User: The target is a putative pterin-4-alpha-carbinolamine dehydratase: MTGLNNEKCEACRRDSPSVTEAEVAELKPQIPDWGLTDENGIPKLNRVFKFKDFQLAMDFTNRLGELAEEQGHHPRLITEWGRVQVTWWTHKIRNLHRNDFVMAAKSDQIFENIPQE
The starting binder is a nanobody, numbered sequentially along its chain: EVQLVESGGGLVQPGGSLRLSCAASGFTFGYFYMSWVRQAPGKGLEWVAVISGSGSEIDYVDSVKGRFTISRDNAKKSLYLQMNSLRAEDTAVYYCARVDVIMSDGGEIRIQVRGQGTLVTVSS

Co-folded model of the target and the binder:
């Protein structure tokens, strides 16, 4: 399971299977700082990233936007002064797909690459 | 199925301390953000503190910063709130909650699952 951040998102269809409990047990340790949430029956991955100012939060947001366009898979982003909340889930299946874990890992990599002080 | 059970509330004088505990069962505790929320008499729910599954991300409402400490023990499936320098305005029923939506500014959060609560009364 190492190298999830190097994996490309795959095409996802309305009938694509959601992740199983066994798959989550394999994938979740690779993104330990992400939490599961459930919004109106839709499981999602959430993480809040902190920065020292708004400019860094915007830089992170923009880098995530570029990643999302490149991979064809898009998050919910809430950007505030010093904070970005990132939420991954797969709209077509109203659930989590492997792609969401891939994108969570890539989100972590982008954060690690942003210079902070 | 999913259960959260709070304990540790009681009557305490202003300036005193209490430690709240929450025992979780029926879900993989370490995967979820957890929160303490409170409800003062006649008031709505107020978010108090939130902690990520790994414990790496913690936030508090401004009124309790420096006085309250949230923590968790994933091996014991337990959530804690250490409350120091208690004030009369901290009087409330305190609930352990599994977070549905994460709020960055300490606003009201949507609670999917919470316990029955534990009463904290701060009075001389």
Where does it sit?

Expert: Structures and outcomes here all come from computational prediction, with nothing measured in a lab. In the binder's CDR1, Tyr31 lies against target Val24, Lys28 and Leu36, Phe32 against Leu36, and Tyr33 against Gly35. In CDR2, Ser54 and Ser56 hydrogen-bond to target Asp33. In CDR3, Val101 meets target Glu39, and Ile102 meets target Gln85. Each design makes swaps in the best binder so far, called the parent.

User: Consider D59I. Does it raise, lower or preserve binding?

Expert: It sharply lowers predicted binding. Binder Asp59, in CDR2, only grazes target Lys50, yet with isoleucine the nanobody cannot be placed reliably. An acid may suit this basic neighbourhood.

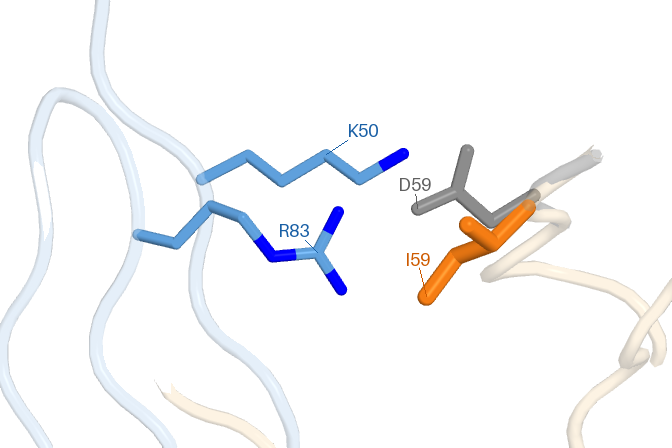
D59I overlaid on the parent's pose, with the old side chain gray, the new one orange, and target Lys50 and Arg83 blue. In every panel, a dashed line is a polar contact in that particular model; only those that persist from model to model count as bonds in the text.

User: Suppose F32G and S56E were present. Would this be a poorer binder?

Expert: Yes, a far poorer one is predicted, with no dependable pose. Glycine removes the ring resting on target Leu36, and glutamate puts an acid where serine bonds to target Asp33. Either could be responsible.

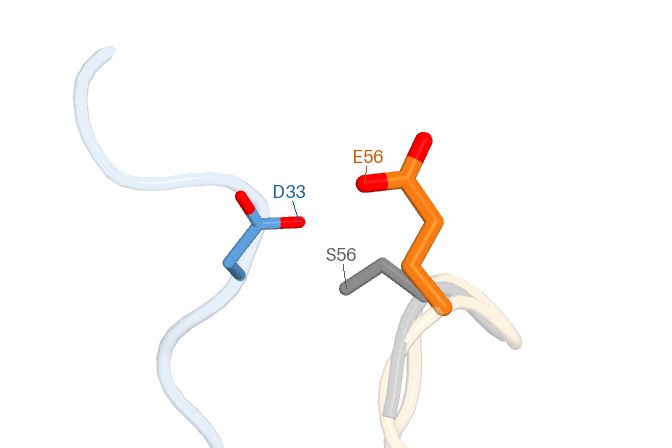
S56E overlaid on the parent's pose, with target Asp33.

User: Where does the design with E57D and S104A land relative to the parent?

Expert: Above it in the prediction, so both swaps carry forward. Binder Glu57 only brushes target Val48 and Lys50, whereas the shorter Asp57 forms a salt bridge with Lys50. Binder position 104 stays in light contact with target Glu80. The bridge is a plausible cause, though neither swap is tested alone.

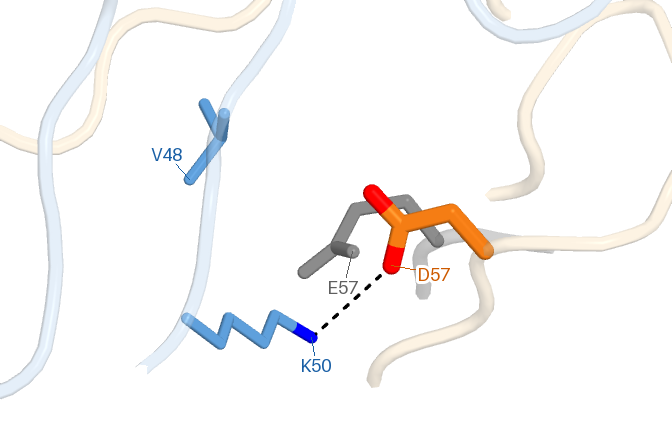
E57D with target Val48 and Lys50.

User: Is binding lower or higher after A104I and G106Y?

Expert: Lower, as modelled. Binder Ala104 skims target Glu80, while neither Ile104 nor Tyr106 finds a lasting partner. CDR3 seems to gain bulk without gaining packing.

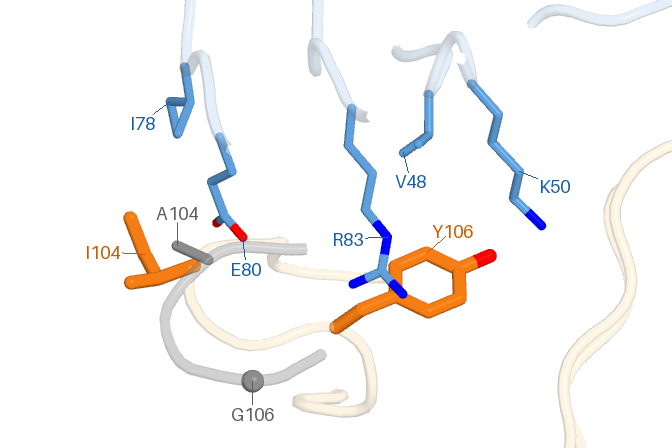
A104I and G106Y with target Val48, Lys50, Ile78, Glu80 and Arg83.

User: Comment on whether D59Y with G107P favours or disfavours binding.

Expert: The pair disfavours predicted binding and leaves the pose uncertain. In this parent, binder Asp59 makes a salt bridge with target Lys50, which tyrosine cannot replace. Binder Gly107 has no stable contact, but proline could also restrict its loop.

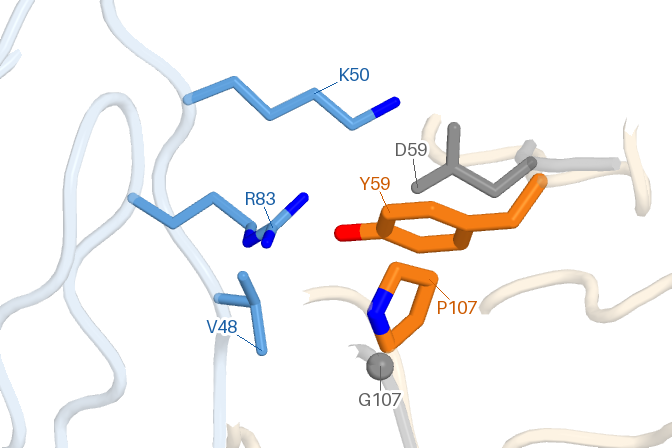
D59Y and G107P with target Val48, Lys50 and Arg83.

User: Consider I58T with D59E. Is binding raised, lowered or preserved?

Expert: Predicted binding is preserved, and the parent stays. Binder Thr58 gains a backbone hydrogen bond to target Lys50, while Glu59 moves its salt bridge from Lys50 to target Arg83. This basic patch appears to accept either acid.

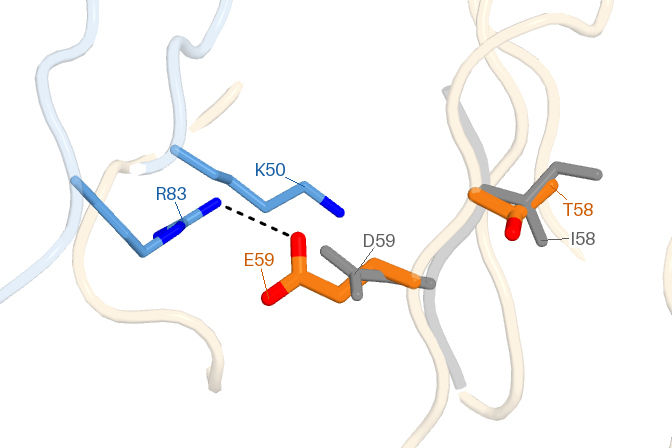
I58T and D59E with target Lys50 and Arg83.

User: Suppose R110P were present. Would the binder be poorer?

Expert: Yes, it is expected to be poorer. Binder Arg110 lightly touches target Glu39, and proline loses that contact. Binder Asp100 also shifts from target Thr37 to Asp38, suggesting that CDR3 rearranges.

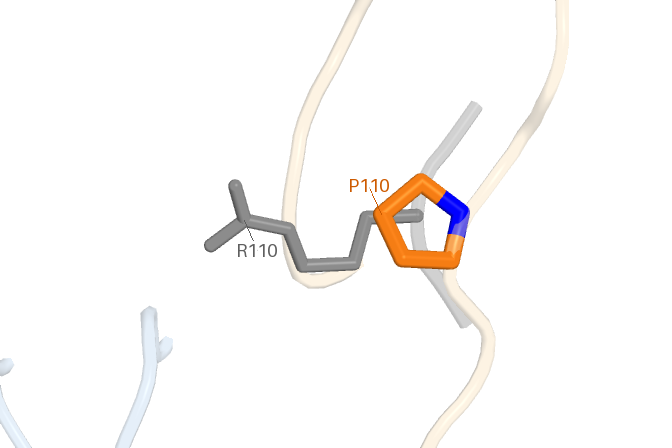
R110P, with the parent overlaid on the new pose and no target residue near enough to draw.

User: Where does G106D together with R110P land?

Expert: Far below the parent in predicted binding, with no trustworthy placement. Proline again removes the arginine near target Glu39. Binder Gly106 has no regular partner, so contacts do not explain the further drop; lost flexibility or added charge might.

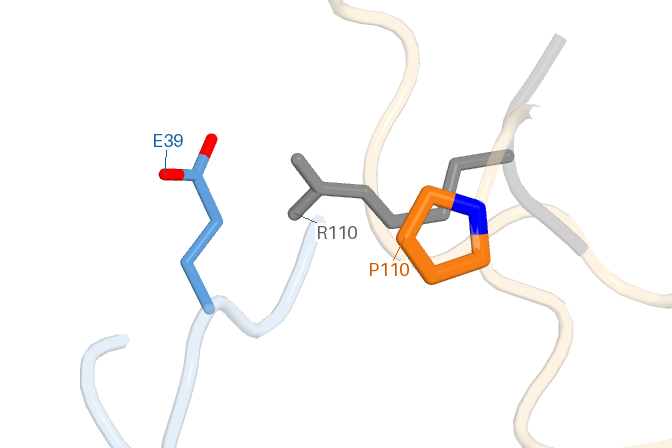
R110P with target Glu39.

User: Is binding lower or higher after S54N?

Expert: Lower, by the prediction. Binder Ser54 rests on target Pro32 and hydrogen-bonds to Asp33. Asparagine bonds to both, but binder Asp100 loses its packing against target Thr37. The larger side chain may shift the fit at a cost that the extra bond cannot repay.

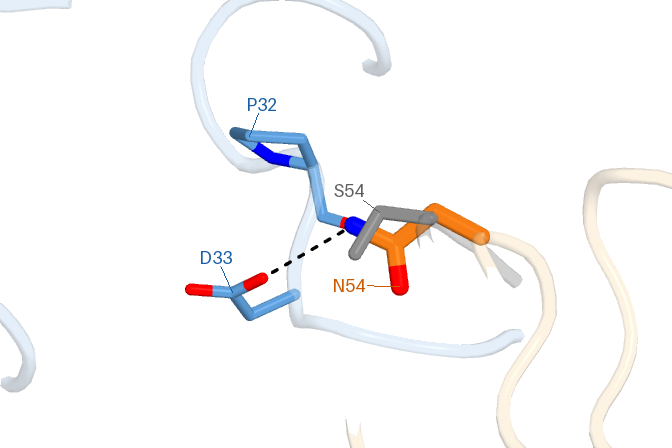
S54N with target Pro32 and Asp33.

User: Does G53P favour or disfavour binding?

Expert: It favours predicted binding and joins the parent. Binder Gly53 makes no persistent contact, whereas proline nestles against target Asp33 and Gly35. Binder Tyr33 also gains a hydrogen bond to the backbone of target Val48. The compact ring probably fills a gap and steadies CDR2.

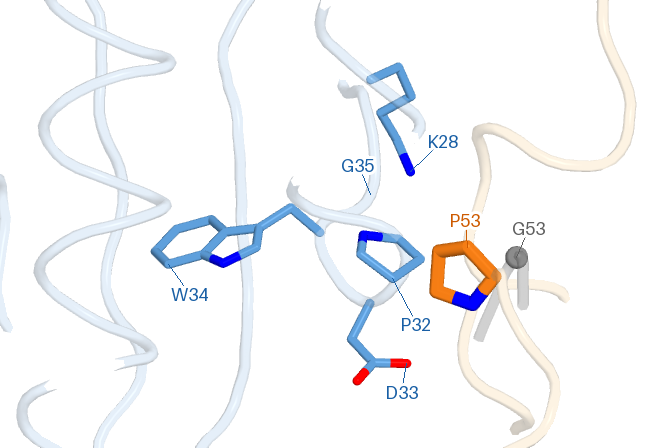
G53P with target Lys28 and Pro32 through Gly35.

User: Consider D100E with I102V. What happens to binding?

Expert: It is preserved in the model, and neither swap is kept. Binder position 100 trades a hydrogen bond to target Thr37 for packing, still near the like charge of target Glu39. Position 102 of the binder merely moves a faint contact from target Val48 to Gln85. New contacts elsewhere, including bonds to target Asp33, bring no net gain.

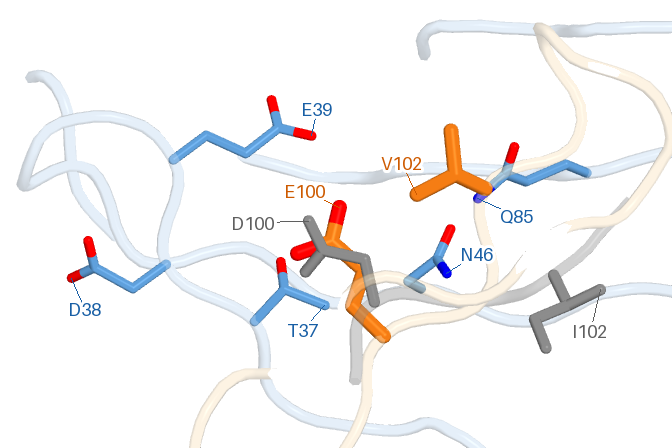
D100E and I102V with target Thr37, Asp38, Glu39, Asn46 and Gln85.

User: Suppose Y33L and P53Y were present. Would the binder be poorer?

Expert: Yes, much poorer by prediction, and no convincing complex emerges. Leucine lacks the ring that lies against target Gly35 and Arg47, and has no hydroxyl to offer target Val48. Tyrosine may also be too large for proline's niche.

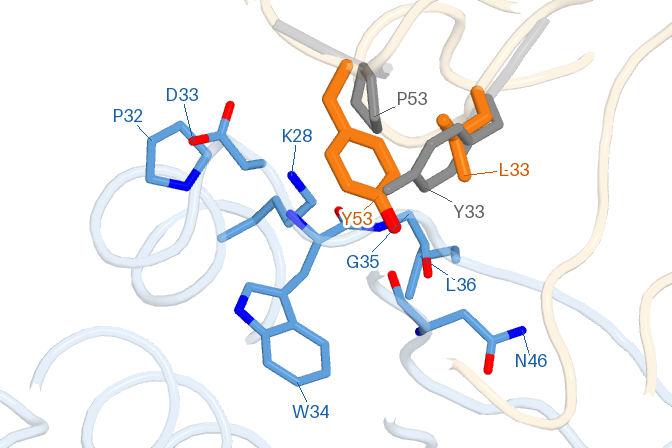
Y33L and P53Y overlaid on the parent's pose, with target residues including Pro32 through Leu36.

User: Where does the design with Y31L and D57R land?

Expert: Far below the parent, as computed, with its position unresolved. It gives up the aromatic ring against target Val24, Lys28 and Leu36, and replaces the acid paired with target Lys50 with a positive charge. Both could hurt.

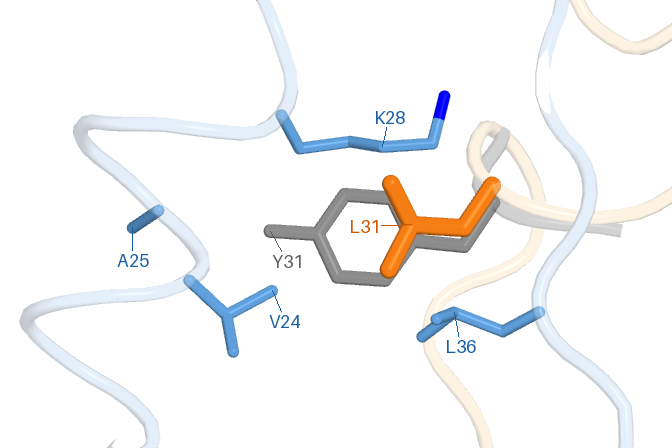
Y31L overlaid on the parent's pose, with target Val24, Ala25, Lys28 and Leu36.

User: Is binding lower or higher after E108K and Q112N?

Expert: Neither; predicted binding is essentially the same, so the parent stands. Binder position 108 has no settled contact with either charge. Binder Gln112 hydrogen-bonds to target Thr37, while Asn112 just grazes target Asp38, so that bond looks dispensable.

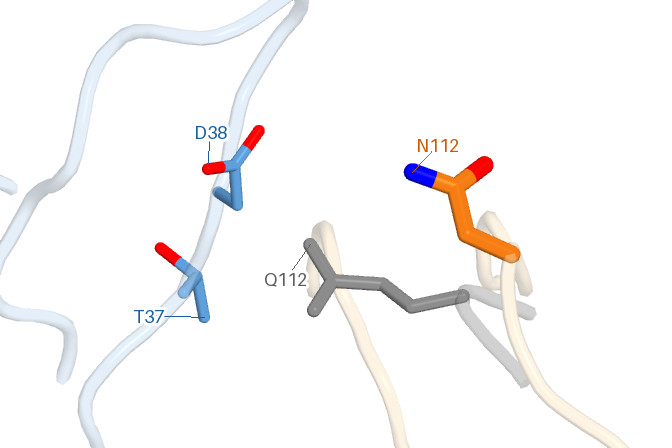
Q112N with target Thr37 and Asp38.

User: Comment on whether P53W with S54H favours binding.

Expert: The pair strongly disfavours predicted binding, leaving no reliable pose. Binder Pro53 and Ser54 sit closely against target Pro32, Asp33 and Gly35, where two bulky rings probably cannot fit.

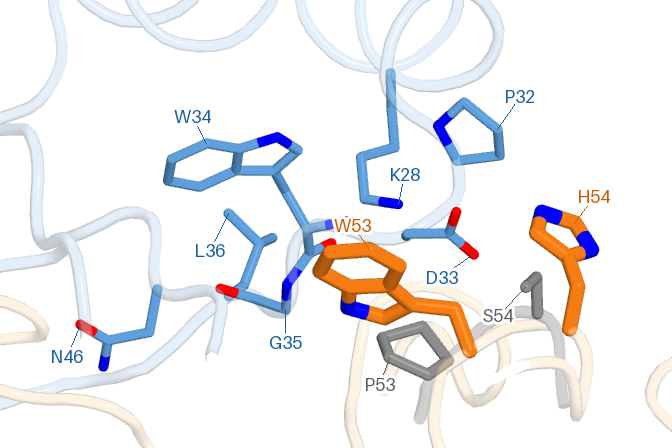
P53W and S54H overlaid on the parent's pose, with target residues including Pro32 through Leu36.

User: Consider Y31E. Does it raise, lower or preserve binding?

Expert: It greatly lowers modelled binding. Glutamate keeps the backbone hydrogen bond with target Leu36 and still lies against Lys28 and Leu36, but no longer reaches Val24. Binder Ile102 gains packing on target Val48 without making up the loss. Tyrosine's broad ring seems to cover this largely nonpolar patch better than an acid can.

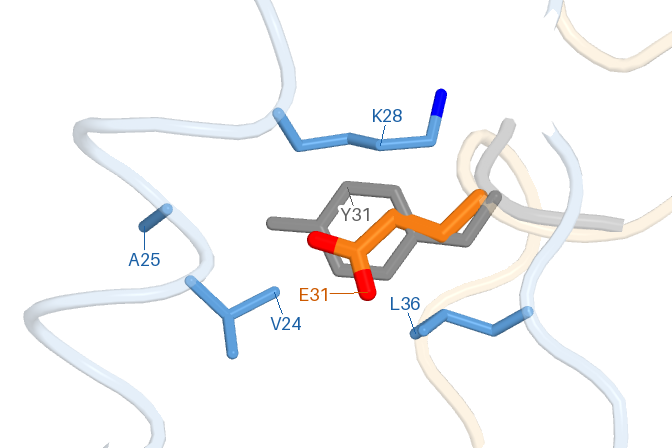
Y31E with target Val24, Ala25, Lys28 and Leu36.

User: Suppose S54G and D105G were present. Would the binder be poorer?

Expert: No, a better one is predicted, and it becomes the parent. In place of serine's contacts, binder Gly54 bonds through its backbone to target Pro32 and Asp33, perhaps because the loops can draw closer. Binder Ser52 gains a bond to target Asp33 and Pro53 reaches target Trp34, though Asp57 loses its bridge to target Lys50. Binder Gly105 now brushes target Glu80, where shedding an acid may help, so the credit cannot be divided.

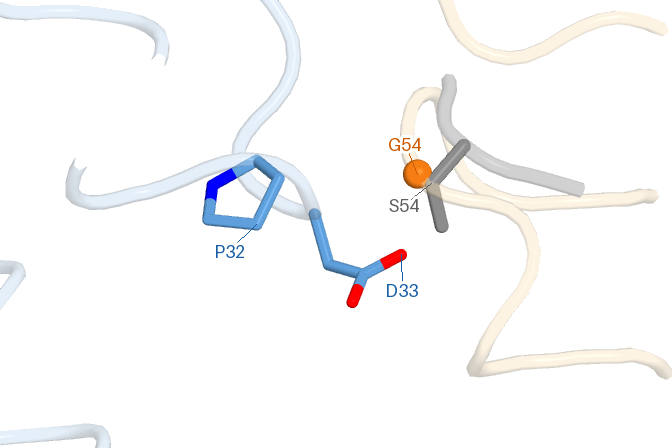
S54G with target Pro32 and Asp33.

User: Where does the design with Y33F and P53L land?

Expert: Far below the parent in the prediction. Binder Phe33 keeps target Gly35 but loses the Arg47 contact and the bond to Val48. Binder Leu53 loses target Asp33, and the binder's Ser52 and Gly54 lose their bonds to target Asp33 and Pro32, respectively. New contacts with target Arg83 and Glu39 do not compensate. The missing hydroxyl, a displaced CDR2 or both may be responsible.

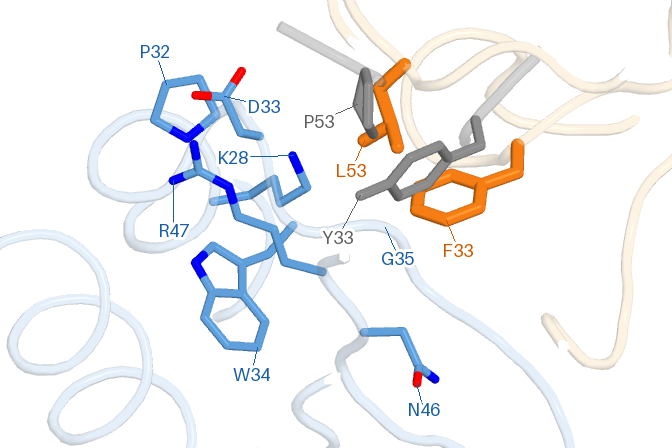
Y33F and P53L with target residues including Pro32 through Gly35 and Arg47.

User: Which design is best overall?

Expert: The one carrying G53P, S54G, E57D, S104A and D105G, which has a confidently modelled interface and is predicted to bind far better than the start: EVQLVESGGGLVQPGGSLRLSCAASGFTFGYFYMSWVRQAPGKGLEWVAVISPGGSDIDYVDSVKGRFTISRDNAKKSLYLQMNSLRAEDTAVYYCARVDVIMAGGGEIRIQVRGQGTLVTVSS

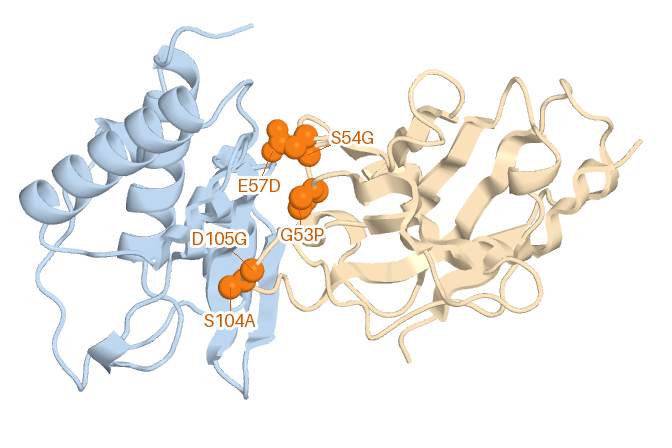
The final complex, with the target pale blue, the binder pale orange and side chains that differ from the start as orange spheres.

User: What does this target want from a binder?

Expert: The predictions favour two tyrosines in CDR1. Binder Tyr31 covers target Val24, Lys28 and Leu36, while Tyr33 lies on target Gly35 and Arg47 and bonds to the Val48 backbone.

In CDR2 they favour compact residues, with proline at 53, glycine at 54 and serines at 52 and 56, surrounding target Asp33 with packing and hydrogen bonds. Acids suit binder positions 57 and 59, which end up paired with target Arg47 and Lys50. In CDR3, Ile102 rests against target Thr37, Asn46 and Gln85, and small residues at 104 to 106 approach target Ile78 and Glu80.

The predictions argue against an acid at binder position 31, bulk at 53, 54, 104 or 106, losing the negative charge at 57 or 59, and proline at 110. Many of these preferences rest on paired swaps, so the clearest evidence is at 31, 53, 54, 59 and 110, where single swaps isolate an effect.